The target is a bacterial ArsR family transcriptional regulator: MTRTQTVTGDSGAGTPVPDPQEDDKLARLAKALGHPARIRIIRTLLRRRTCIGCDIVEEIGLAASTTSEHLRILKEAGLIIGEIARPRVCYSLDPTAAKPLMDFLRGIEAGNPPRLPE

The starting design is a 92-residue helical minibinder: GRRLRRLRREYERLVAESERQIDAAIAEAEAAGNPSALRDARDVEFDFYERLGLAMGLLRRLREEAAFERELEDFDAFARRTLRRLERVRAQ

The site on the target has a helical side, including Cys54, Val57, Glu58, Ala64, Ser68, Leu71 and Lys75, and a strand-and-loop side running from Gly82 to Tyr91. The binder lays its second helix across both. All structures and binding effects here are computed, and none has been tested experimentally. Each round makes substitutions in the parent, the best design so far, and only an improved variant replaces it.

## Round 1: R60A + A77G

R60A + A77G is a predicted improvement and becomes the parent. The binder's Arg60 only grazes target Cys54, and alanine there has no lasting contact. Position 77, in the third helix, stays off the target, while binder Leu58 loses its contact with target Ala64. These contacts do not explain the gain.

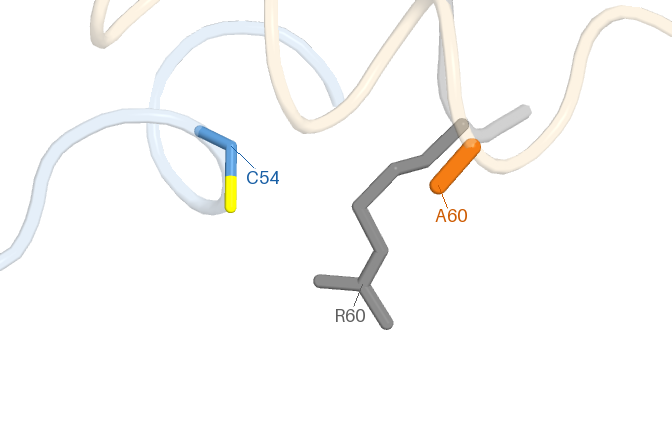
R60A near target Cys54, with the old side chain in gray, the new one in orange and target residues in blue. In every panel, a dashed line is a polar contact in that particular model; a bond that most other predictions lack is treated as absent in the text.

## Round 2: P35E + G57A + E73D

For P35E + G57A + E73D, predicted binding increases, and all three are carried forward. Binder Gly57 only brushes target Cys54, whereas alanine rests against both Cys54 and Val57. Its methyl group plausibly fills a small gap, and alanine also suits a helix better than glycine. Positions 35 and 73 have no stable target contact but may share the credit. The gain comes despite binder Tyr49 losing a backbone hydrogen bond to target Val89, and binder Leu54 losing touch with target Val57.

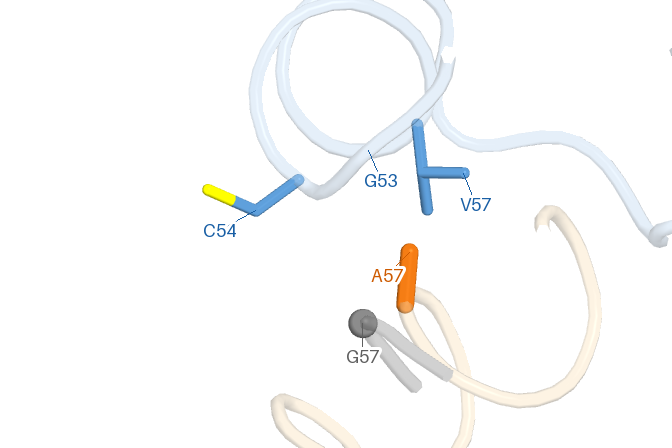
G57A with target Gly53, Cys54 and Val57.

## Round 3: M56I + A57H

Under M56I + A57H, modeled binding is worse, so the parent stays. Isoleucine keeps the contact that binder Met56 makes with target Pro87. Histidine keeps target Cys54 but trades Val57 for Glu58. Binder Arg51 also leaves target Ala64 and Ser65, and binder Leu54 leaves Thr67, suggesting that the bulky ring nudges the helix out of place.

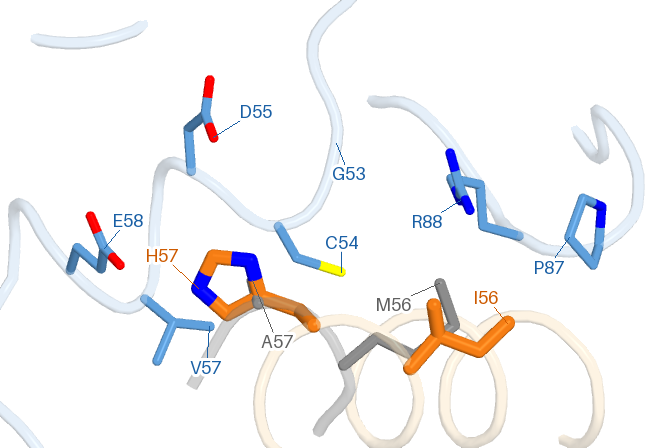
A57H and M56I with target Cys54, Val57, Glu58 and Pro87.

## Round 4: I22T + E45K + F46L

Compared with the parent, I22T + E45K + F46L shows a large loss of predicted affinity. Lysine at 45 breaks the salt bridge to target Arg86, and binder Asp23 and Tyr49 lose their hold on that arginine too, as does position 22, which only skimmed it. Binder Phe46 spans target Lys75, Gly82, Ile84, Val89 and Tyr91, but leucine reaches only Ile84 and Val89. Both the charge reversal and the smaller side chain are likely costs.

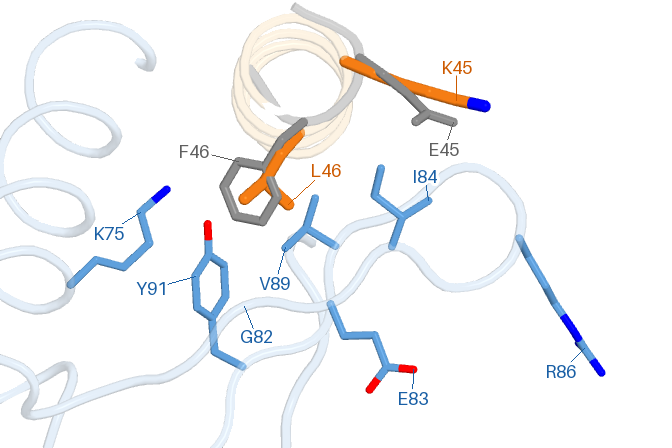
F46L and E45K with target Lys75, Ile84, Arg86, Val89 and Tyr91.

## Round 5: A24E + D43E + F68I

With A24E + D43E + F68I, predicted binding holds steady, and the parent is retained. None of these positions engages the target before or after. Binder Leu54 picks up target Val57 while binder Tyr49 lets go of Ile84, with no evident net effect.

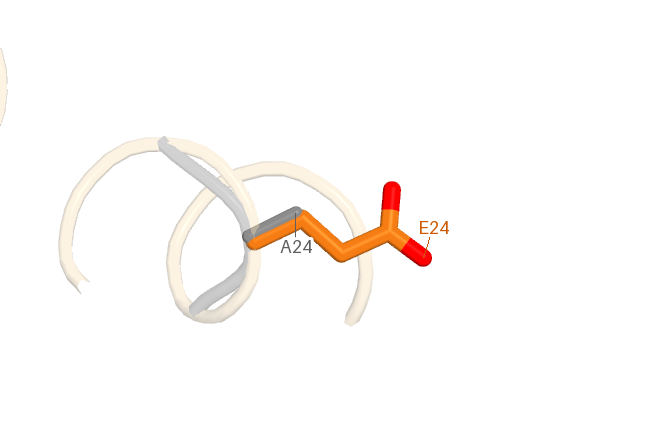
A24E, with no target residue close enough to be drawn.

## Round 6: F46L + G53D + L54F

F46L + G53D + L54F is a large predicted setback. Leucine again covers less than Phe46. The new Asp53 hydrogen-bonds to the backbone of target Gly53 and touches Arg88, and Phe54 adds target Gly53 and Val57 to the leucine's contacts. But binder Glu50 loses its hydrogen bond to target Ser68, Tyr49 leaves Arg88, and Arg51 leaves Ala64. The added bulk may gain contacts at its neighbors' expense.

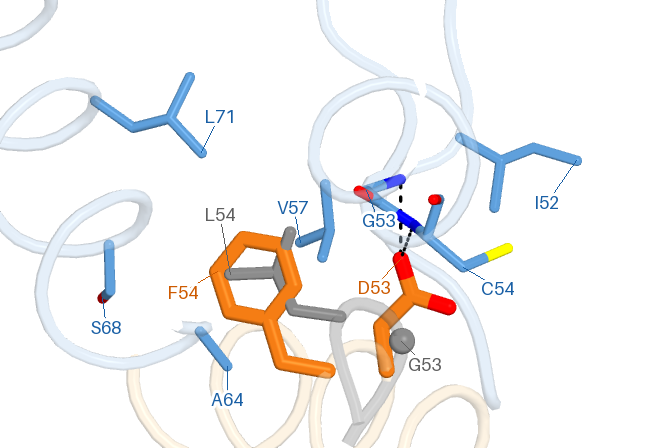
L54F and G53D with target Gly53, Val57, Ala64, Ser68 and Leu71.

## Round 7: E45Y + E50D + R51Y

For E45Y + E50D + R51Y, predicted binding falls sharply. The variant cannot be placed reliably on the target, so only the parent offers clues. There, binder Glu45 pairs with target Arg86, Glu50 hydrogen-bonds to Ser68 and Tyr91, and Arg51 lies against Ala64 and Ser65. Removing one acid and shortening the other could undo polar contacts on both sides of the site.

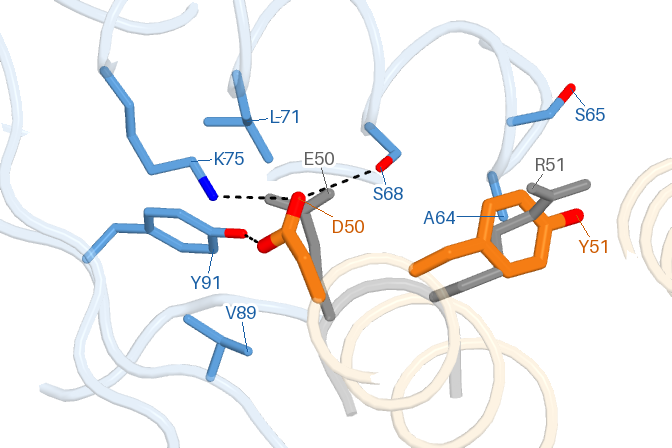
E50D and R51Y with target Ala64, Ser65, Ser68 and Tyr91.

## Round 8: D23N + E45Q + A57P

Under D23N + E45Q + A57P, computed binding is far worse, and no dependable bound arrangement emerges. The amides neutralize both binder acids that pair with target Arg86. Proline, lacking a backbone NH, may also distort the helix where Ala57 meets target Cys54 and Val57.

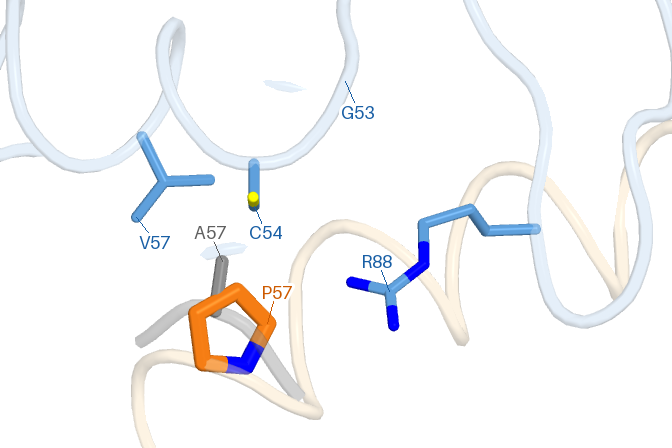
A57P with target Gly53, Cys54, Val57 and Arg88.

## Round 9: E45R + Y49H + R61E

Relative to the parent, E45R + Y49H + R61E loses a great deal of predicted affinity. Arginine at 45 forfeits the salt bridge to target Arg86, and binder Asp23 loses its bridge as well. Binder Tyr49 lies along target Ile84 and Arg86 through Arg88, hydrogen-bonding to Arg86, whereas histidine merely grazes Pro87 and Val89. Glu61 sits beside target Glu58, where like charges probably repel.

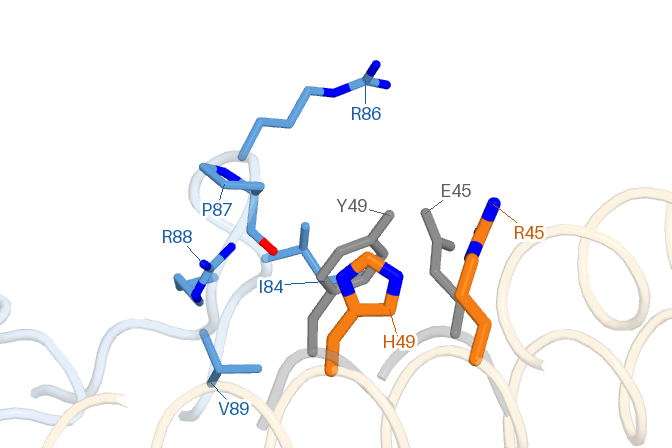
Y49H and E45R with target Ile84, Arg86, Pro87, Arg88 and Val89.

## Round 10: V44I + F68I

With V44I + F68I, expected binding is about the same, and neither is adopted. Binder position 44 is on the interface helix but makes no lasting target contact with either side chain. Nor does position 68, which again appears to tolerate isoleucine.

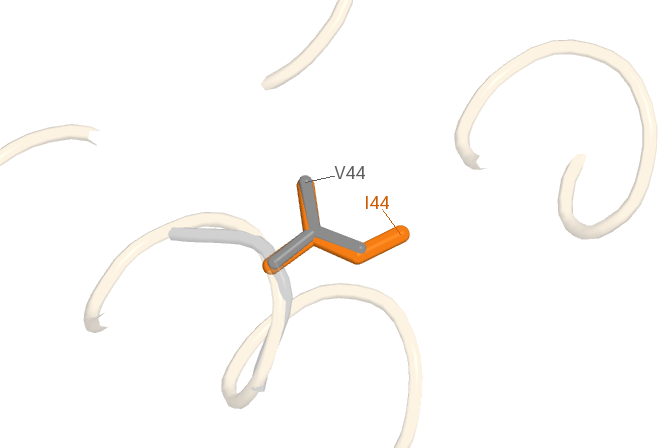
V44I, with no target residue near enough to appear.

## Round 11: A57I + E71W

A57I + E71W is a major predicted setback. Isoleucine touches target Cys54 and Val57, just as alanine does. However, binder Arg51 loses target Ala64 and Ser65, and Tyr49 loses Ile84, so the branched side chain may be displacing the helix. Tryptophan gives up binder Glu71's faint contact with target Ala63 and Ala64 and could also contribute.

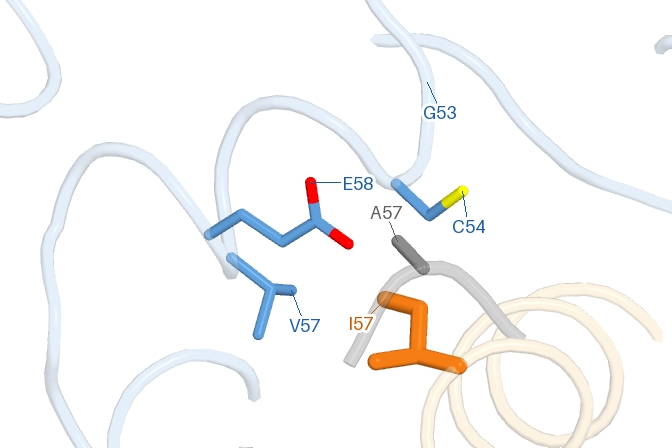
A57I with target Gly53, Cys54, Val57 and Glu58.

## Round 12: F46Y + E50S + A57N

For F46Y + E50S + A57N, predicted binding is essentially unchanged, so the parent stands. Tyrosine keeps the phenylalanine's contacts apart from target Tyr91, suggesting that another aromatic ring can serve at 46. Serine at 50 loses the hydrogen bond to target Ser68 but keeps the one to Tyr91. Asparagine at 57 holds only target Cys54, while binder Leu54 takes up Val57. All three seem tolerated, though their effects could offset one another.

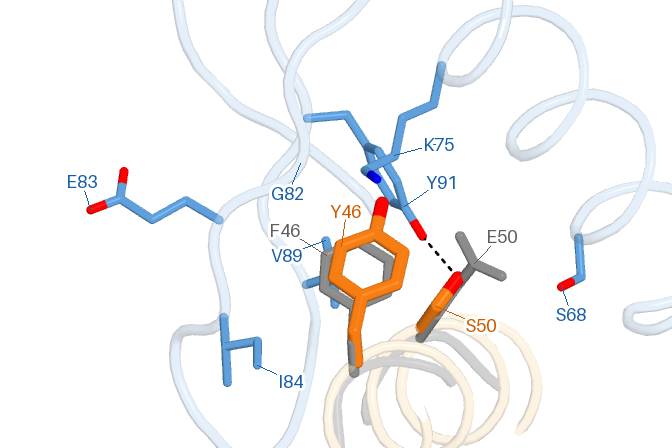
F46Y and E50S with target Ser68, Lys75, Ile84, Val89 and Tyr91.

## Round 13: D23Q + E50Q + A57H

Under D23Q + E50Q + A57H, modeled binding is much worse. Gln50 keeps the glutamate's hydrogen bonds and adds one to the backbone of target Ser68, and His57 hydrogen-bonds to target Glu58. Yet Gln23 has no salt bridge to target Arg86, and binder Arg42 now lies near that positive charge. Binder Leu54 also loses target Leu71, and Arg61 loses Glu58. The new hydrogen bonds apparently cannot offset these changes.

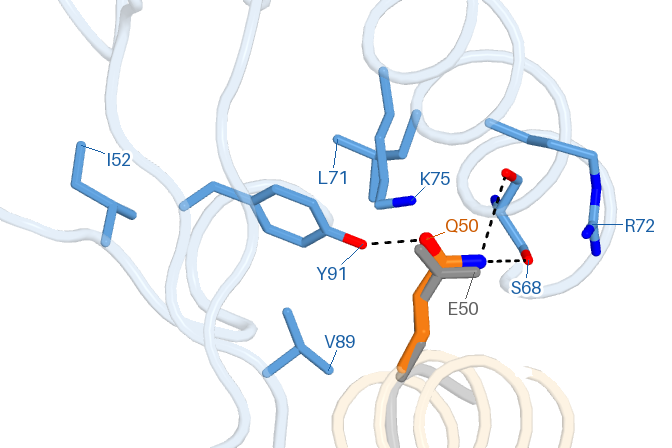
E50Q with target Ser68, Leu71, Val89 and Tyr91.

## Round 14: F46S + R51F + L52E

Against the parent, F46S + R51F + L52E shows a steep loss of predicted affinity, and its position on the target is uncertain. Serine is too small to cover the patch under binder Phe46, a likely cause. The variant also replaces binder Arg51, beside target Ala64 and Ser65, and puts a charge at 52, where leucine lightly touches target Pro87.

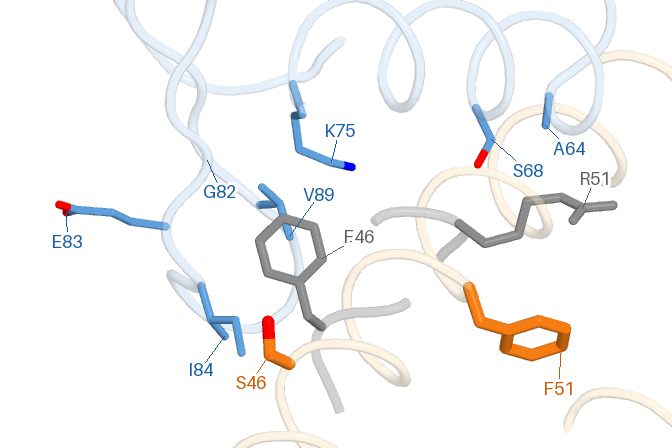
F46S and R51F laid onto the parent's pose, with target Ala64, Lys75, Ile84 and Val89.

## Round 15: Y49F + L54W + L58A

With Y49F + L54W + L58A, predicted binding weakens. Phe49 preserves the tyrosine's packing but, without a hydroxyl, loses the hydrogen bond to target Arg86. Trp54 trades target Thr67 for Val57, and Ala58 no longer reaches target Val57 or Ala63. Binder Arg51 also slips off target Ala64 and Ser65. Any of the three substitutions could contribute.

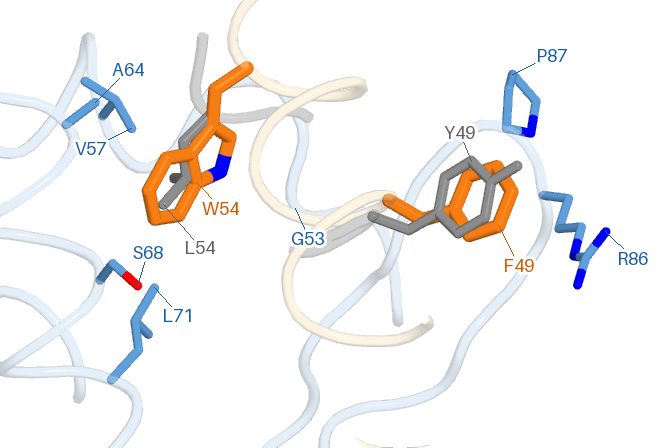
L54W and Y49F with target Val57, Ala64, Leu71, Arg86 and Pro87.

## Round 16: D23M + E50D

D23M + E50D is a severe predicted setback. Methionine gives up the salt bridge to target Arg86 and finds no other partner. The shorter Asp50 still hydrogen-bonds to target Tyr91 but misses Ser68. Serine at 50 loses that same bond in a neutral variant, which points toward position 23, although aspartate may carry a cost of its own.

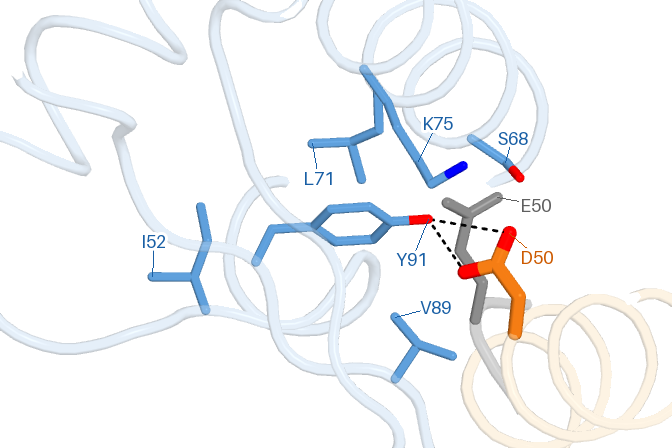
E50D with target Ser68, Val89 and Tyr91.

## Round 17: R51Y + G53W + R61Y

For R51Y + G53W + R61Y, computed binding drops steeply. Tyr51 retains target Ala64 and Ser65, while Tyr61 makes only glancing contact with target Glu58. Trp53 presses against target Gly53 and Arg88, and binder Tyr49 loses Arg88, as it does in the Asp53 variant. There may be little room for a side chain here, though removing two arginines could matter too.

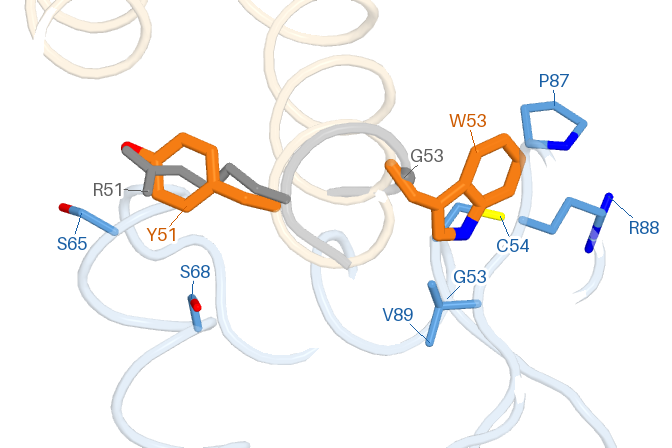
G53W and R51Y with target Gly53, Ser65, Pro87 and Arg88.

## Round 18: D23N + F46L

Under D23N + F46L, predicted binding is far worse. Asn23 hydrogen-bonds to target Arg86 but cannot form a salt bridge. Leu46 again misses target Lys75, Gly82 and Tyr91, and binder Tyr49 loses Arg88. Both substitutions are conservative, yet together they remove a charge and a ring that this site seems to favor.

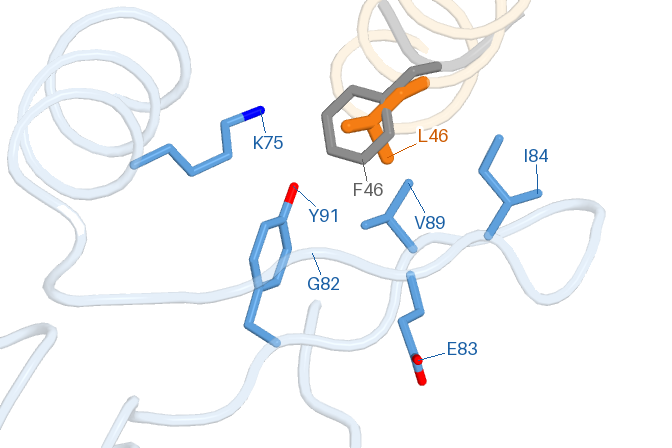
F46L with target Lys75, Gly82, Ile84, Val89 and Tyr91.

## What the predictions favor

The best design comes from round 2 and carries P35E + G57A + R60A + E73D + A77G: GRRLRRLRREYERLVAESERQIDAAIAEAEAAGNESALRDARDVEFDFYERLGLAMALLARLREEAAFERELDDFDGFARRTLRRLERVRAQ

It is predicted to bind far better than the starting design, with a confidently modeled interface.

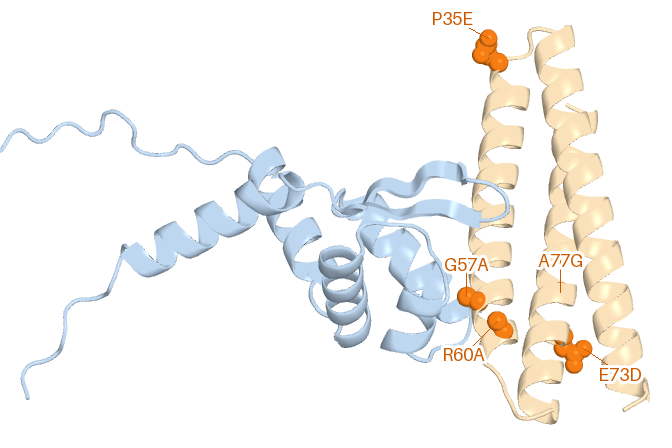
The final complex, with the target in pale blue, the binder in pale orange and side chains that differ from the start as orange spheres.

No substitution is tested alone, so the lessons rest on recurring patterns. The predictions favor acids at binder positions 23 and 45 to pair with target Arg86, with Tyr49 hydrogen-bonding to that arginine and lying along its loop. Position 46 wants an aromatic ring, phenylalanine or tyrosine, over the patch around target Ile84 and Val89. At 50, glutamate links target Ser68 and Tyr91, and serine appears acceptable.

Farther along the binder's helix, the favored fit uses Arg51 by target Ala64 and Ser65, glycine at 53, leucines at 54 and 58 against the helical side, and Met56 on target Pro87. Alanine suits position 57, against target Cys54 and Val57, with asparagine apparently tolerated, and Arg61 sits beside target Glu58.

The predictions argue against neutralizing or reversing the acids near target Arg86, shrinking the ring at 46, placing an acid at 61, adding bulk at 53 or 54, and using histidine, isoleucine or proline at 57. Extra contacts from a larger side chain repeatedly come with losses at its neighbors.